Student: The target is a CdiI immunity protein domain-containing protein from Erwiniaceae.

Target sequence: MDTDTSKPCEPDTVIIINFGQDCDLIDEDCDFSTLLYDYLKTATPFSLRQLLANLNEIENQDDGYEVILARYNGEFTPCRWDMTPSEWVSTVRALTVEYLISNGHSANFSEF

Starting nanobody sequence: EVQLVESGGGLVQAGGSLRLSCVASGITVRRNVLAWYRQPPGNERDWVATIFRERINYADSVKGRFTVSRDNAKNTLYLQMNSLEPEDTATYYCWDARHQIWGQGTLVTVSS

This is the structural model for those sequences.
Amino acid sequence: MDTDTSKPCEPDTVIIINFGQDCDLIDEDCDFSTLLYDYLKTATPFSLRQLLANLNEIENQDDGYEVILARYNGEFTPCRWDMTPSEWVSTVRALTVEYLISNGHSANFSEF
Amino acid sequence: EVQLVESGGGLVQAGGSLRLSCVASGITVRRNVLAWYRQPPGNERDWVATIFRERINYADSVKGRFTVSRDNAKNTLYLQMNSLEPEDTATYYCWDARHQIWGQGTLVTVSS
């Protein structure tokens, strides 16, 4: 992932749509888990694996959290859910893996 | 340094109960996504349960028999296992999503 928004990536959808300014259109209370599972249930396994790859890249980059903050320029607001950027990224990654496993996709944890 | 230490495993007869503990250091169990996994002999690790804030999700094979809880003051995650079956025999691991760290595991053997 980089700051160039002309190159779309999978986190764009979940951050801007599900966790964006209009999240109350998805869930009146903007509950974190409800917003996330709304995205997860409509995404393909391929898209979810792309999301996991992007999130893993952020976690392993020296400036990864600076990149995600710059790319979304105020639209990425994890503090709204009482989270730091790193907590948001690790939480979404873990719950996405759980979702894949619960829905009968790869259970091999070492892939993530 | 982040560490997870499981304990409470042992030998139990079918129908019995055990409570496993996972003591964490270097992280706060209240803030992190934590999970229980198990590895049956000769098999891959299987997801058992995940806890995130007030949400707990269980694998179908343990639902209704296993209960996850935590004690924030002791920074400890628990797995209460009831109505144990021989198929529950495995090494049980706790896992921290943020650091992708496993504990050393604790062996549970359920005899028929």

All structures and changes in binding here are predictions, not measurements.

The first candidate is F52S in CDR2, where the nanobody's phenylalanine rests against target F32, M83, T91 and L95. What happens?

Tutor: It is predicted to impair binding severely, and no reliable pose emerges. Serine is probably too small and polar for that largely hydrophobic patch.

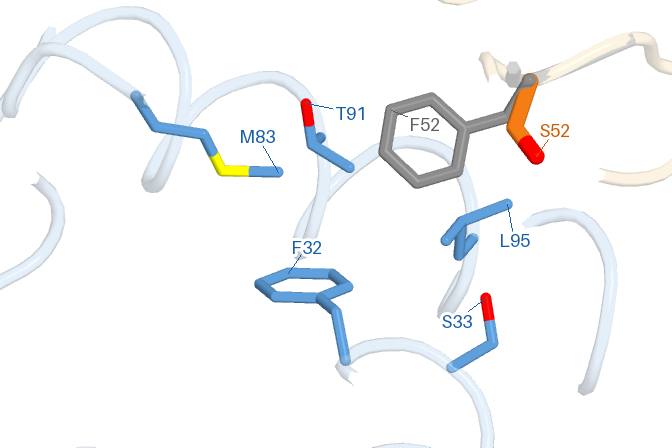
F52S overlaid on the baseline pose near target F32, M83, T91 and L95, with the old side chain gray, the new orange and target residues blue. Only one of the repeated predictions is pictured each time, with dashes for its possible hydrogen bonds; some don't hold up in repeat predictions, and the text doesn't count them.

Student: What about V33P with R98H? In CDR1, V33 touches target T91 and A94; in CDR3, R98 hydrogen-bonds to target S86 and touches S90.

Tutor: The pair is predicted to be harmless but no help, so the baseline stays. P33 keeps only target T91, H98 lies against E87, and nanobody Q100 loses target R93. The lost contacts may be dispensable or compensated.

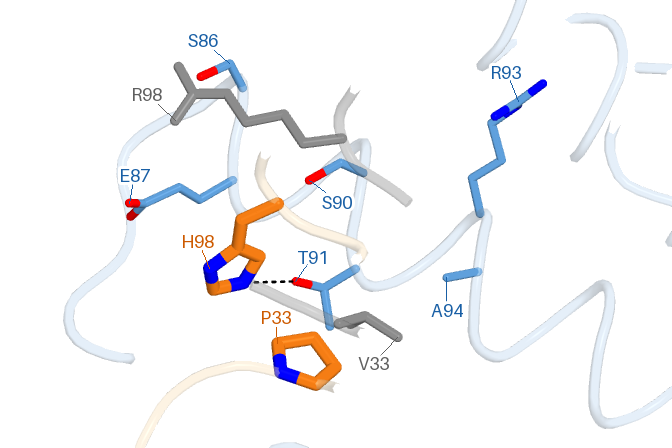
V33P and R98H near target S86, E87, T91 and A94.

Student: And R31G, R53N and N57L? R31 in CDR1 forms a salt bridge with target E87. In CDR2, R53 hydrogen-bonds to the target's W81 backbone, and N57 to its E98.

Tutor: This is expected to be a much weaker binder, with no dependable pose. Losing three polar links could explain it, though their effects are inseparable here.

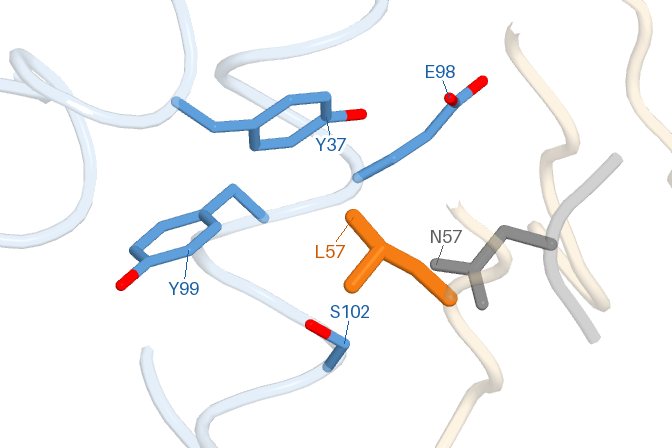
N57L near target Y37, E98, Y99 and S102.

Student: Suppose R53L accompanies A97L. R53 bonds to target W81, and the backbone of A97 in CDR3 to target R93.

Tutor: That is computed to be highly unfavorable, leaving the placement uncertain. Leucine cannot replace arginine's side-chain hydrogen bond, and it may crowd position 97.

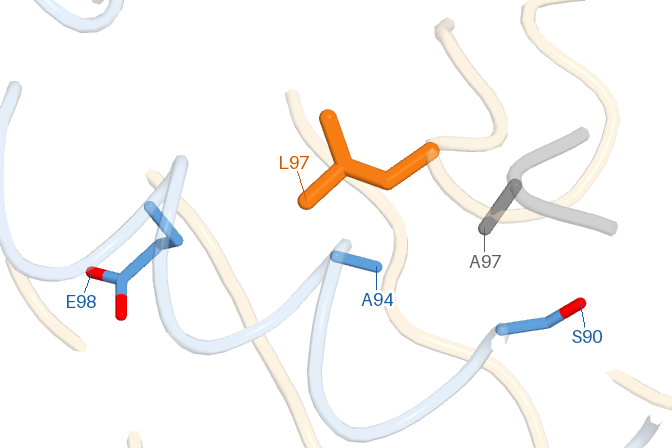
A97L near target S90, A94 and E98.

Student: How do F52M and R98Q fare? F52 covers the hydrophobic patch, while R98 meets target S86 and S90.

Tutor: They are predicted to be very harmful. No convincing complex forms; perhaps flexible methionine replaces the flat ring poorly, but R98Q may contribute.

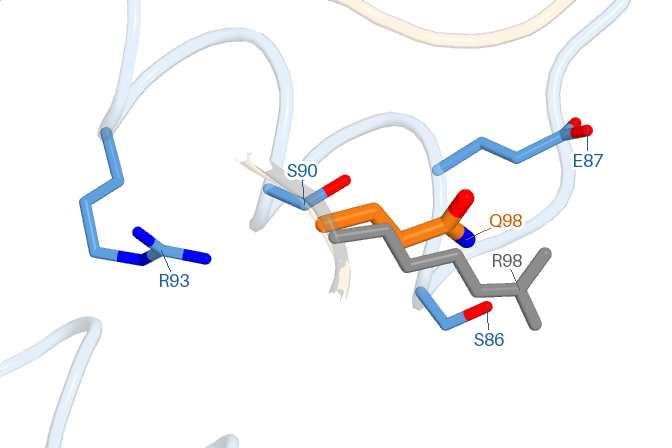
R98Q overlaid on the baseline pose near target S86 and S90.

Student: What of V33F, T50R and F52M? V33 touches target T91 and A94, T50 in CDR2 touches target E98, and F52 the hydrophobic patch.

Tutor: A much weaker binder is expected, with its pose unresolved. Arginine could complement glutamate's charge, but two enlarged side chains may not fit, and the ring at 52 is gone again.

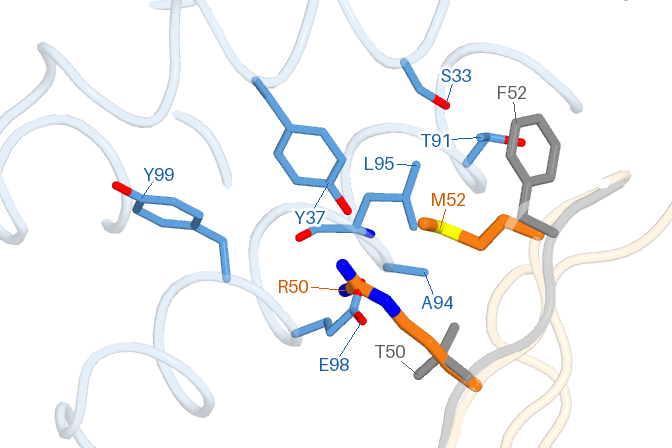
T50R and F52M overlaid on the baseline pose near target T91, L95 and E98.

Student: And R31K alone, at the salt bridge to target E87?

Tutor: It is computed to be neutral and is not kept. K31 only grazes target D82, while framework W47 gains contact with target S102. The original bridge seems inessential.

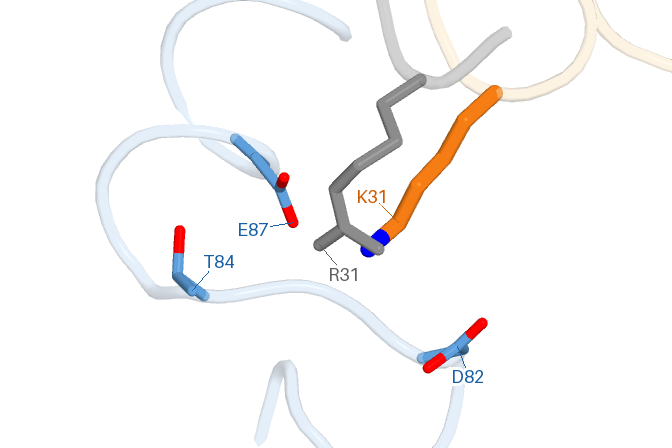
R31K near target D82, T84 and E87.

Student: What does the same swap do as R53K, where arginine bonds to the target's W81 backbone?

Tutor: It is predicted to impair binding, and the pose becomes unreliable. Since the charge is preserved, arginine's reach or hydrogen-bonding geometry probably matters.

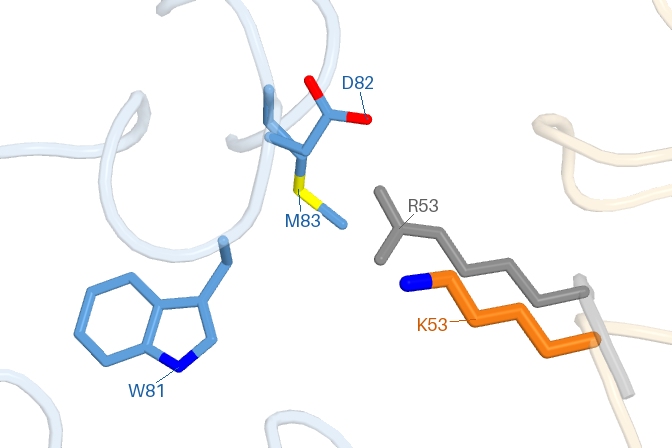
R53K near target W81, D82 and M83.

Student: Next come R31Y, T50L and R98N. The old residues meet target E87, E98, and S86 with S90, respectively.

Tutor: Together they are computed to be unfavorable. Without a trustworthy pose, contacts cannot say which mutation is responsible.

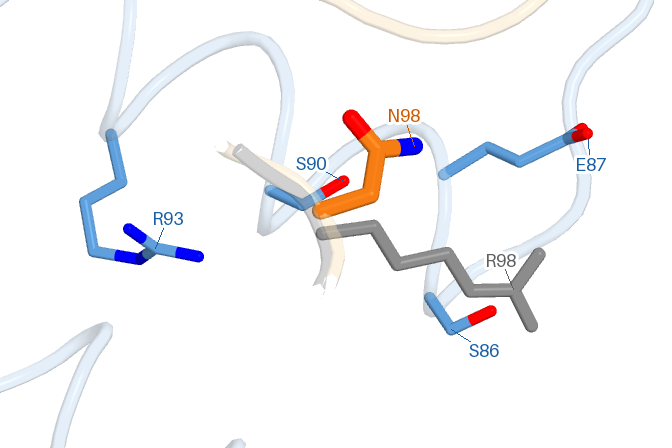
R98N overlaid on the baseline pose near target S86 and S90.

Student: How about V33H, A97H and R98S? V33 touches target T91 and A94, A97 bonds to target R93, and R98 to target S86.

Tutor: This candidate is predicted to impair binding greatly and has no clear placement. The histidines may be too bulky against the target helix, though none of the mutations is isolated.

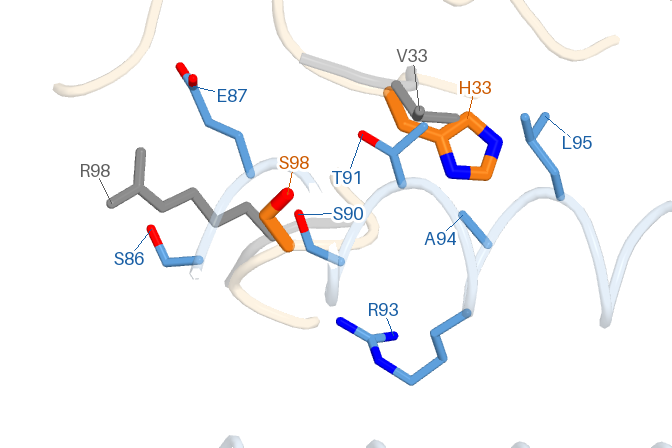
V33H and R98S overlaid on the baseline pose near target S86, S90, T91 and A94.

Student: And T50I alone, where threonine lies against target E98?

Tutor: It is predicted to be harmful, with the pose in doubt. A small polar residue plausibly suits that carboxylate better than a larger hydrocarbon.

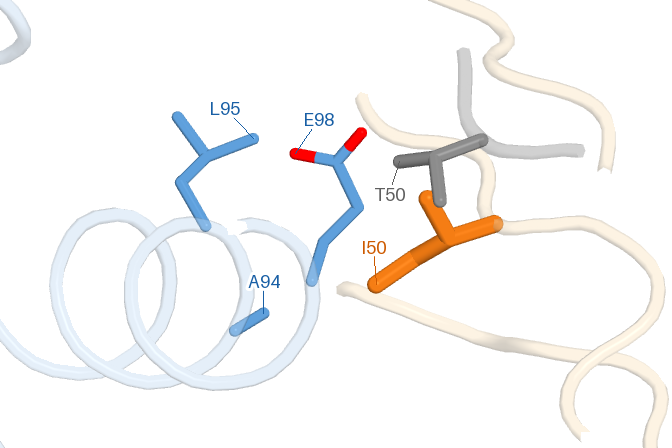
T50I near target A94, L95 and E98.

Student: What if R31K comes with Q100L? R31 pairs with target E87, and Q100 in CDR3 leans on target R93.

Tutor: This is expected to be a stronger binder and becomes the baseline. K31 forms a salt bridge with target D82, L100 meets target F112, and W47 adds target S102. Since R31K alone is neutral, Q100L likely makes the difference, perhaps through hydrophobic contact.

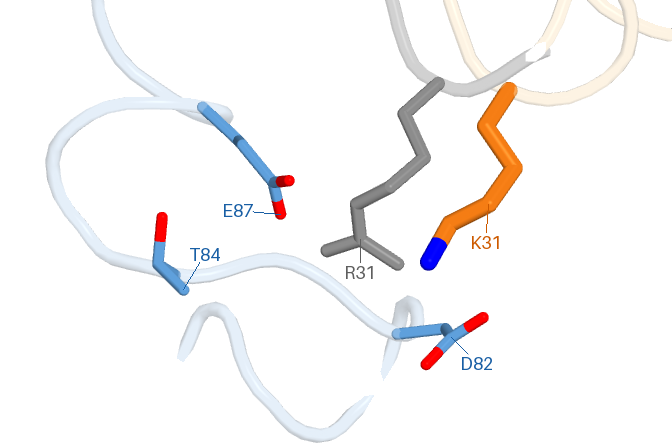
R31K near target D82, T84 and E87.

Student: From there, K31D reverses the charge paired with target D82. What follows?

Tutor: It is predicted to improve binding greatly and is carried forward. D31 has no lasting contact, but R98 gains hydrogen bonds to target S90 and T91, and A97 reaches target E98. Meanwhile V33, W47 and F52 lose target T91, E98 and M83, respectively. The nanobody may settle differently, favoring CDR3; contacts at position 31 do not explain the gain.

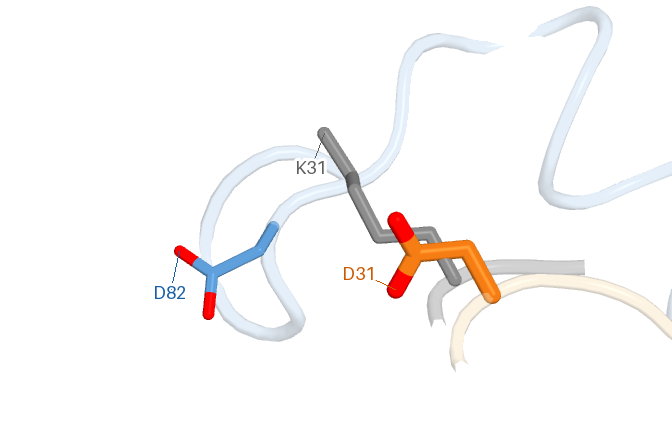
K31D near target D82.

Student: And F52L with A97I? F52 now touches target F32, T91 and L95; A97 bonds to target R93 and touches A94 and E98.

Tutor: The pair is computed to be strongly unfavorable, with no credible pose. Both positions stay hydrophobic, so shape probably matters at one or both.

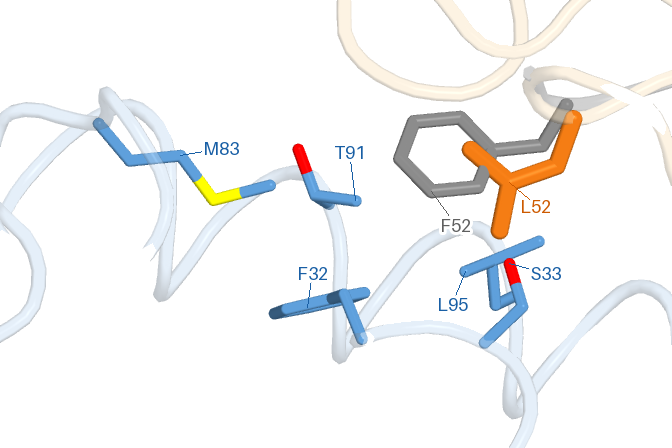
F52L overlaid on the baseline pose near target F32, T91 and L95.

Student: What about D31K, R98N and H99N? D31 and CDR3's H99 lack stable contacts. R98 touches target E87 and bonds to S90, T91 and, through its backbone, R93.

Tutor: The combination is predicted to be helpful and becomes the baseline. K31 bridges to target E87, N98 keeps those hydrogen bonds, and N99 has no steady partner. F52 regains target M83, while A97 loses target E98. Shorter asparagine may fit the helix well, but no single mutation earns the credit, and the preferred charge at 31 seems to depend on context.

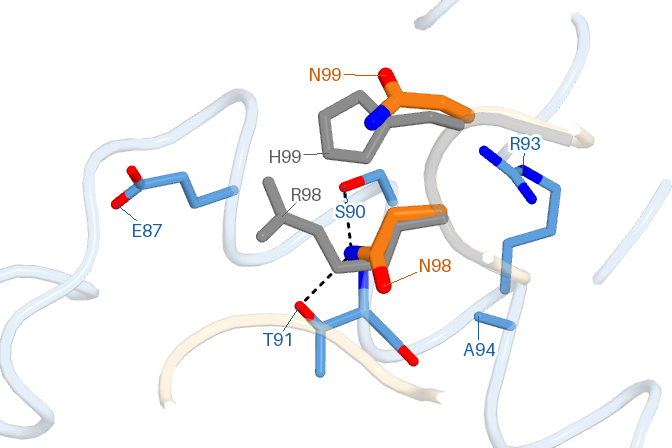
R98N and H99N near target S90, T91 and R93.

Student: And K31Y, T50K and F52I? K31 pairs with target E87, T50 now hydrogen-bonds to target E98, and F52 covers the hydrophobic patch.

Tutor: They are predicted to be very harmful, and the placement is uncertain. Losing the salt bridge, the hydroxyl or the ring at 52 could each contribute.

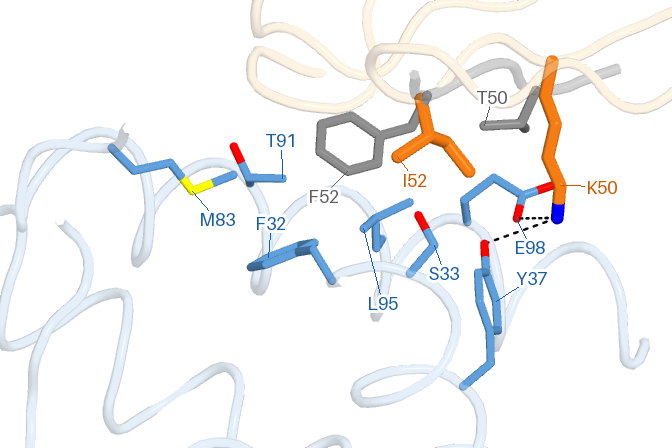
T50K and F52I overlaid on the baseline pose near target F32, M83, L95 and E98.

Student: Which design is best overall?

Tutor: The one carrying R31K, R98N, H99N and Q100L, expected to be a much stronger binder than the start, with a confidently modelled interface.

Final sequence: EVQLVESGGGLVQAGGSLRLSCVASGITVRKNVLAWYRQPPGNERDWVATIFRERINYADSVKGRFTVSRDNAKNTLYLQMNSLEPEDTATYYCWDANNLIWGQGTLVTVSS

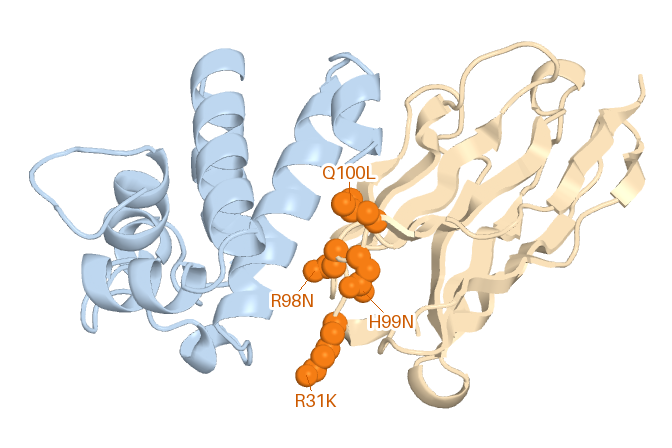
The final complex, with the target pale blue, the nanobody pale orange and side chains that differ from the start as orange spheres.

Student: What does this target want from a binder?

Tutor: The predictions favor a preserved CDR2: aromatic F52 on the hydrophobic patch, R53 at the target's W81 backbone, and small, polar T50 at target E98, which nanobody Y37 and W95 also hydrogen-bond. Along the target helix, they favor compact residues at 33 and 97 and a hydrogen-bonding side chain at 98 for target S90 and T91.

Nanobody position 31 accepts either charge, depending on context. Leucine at 100 appears useful, although it is not among the final interface contacts. The predictions argue against replacing F52, R53 or T50 and, less certainly because those mutations never come alone, against adding bulk at 33 or 97.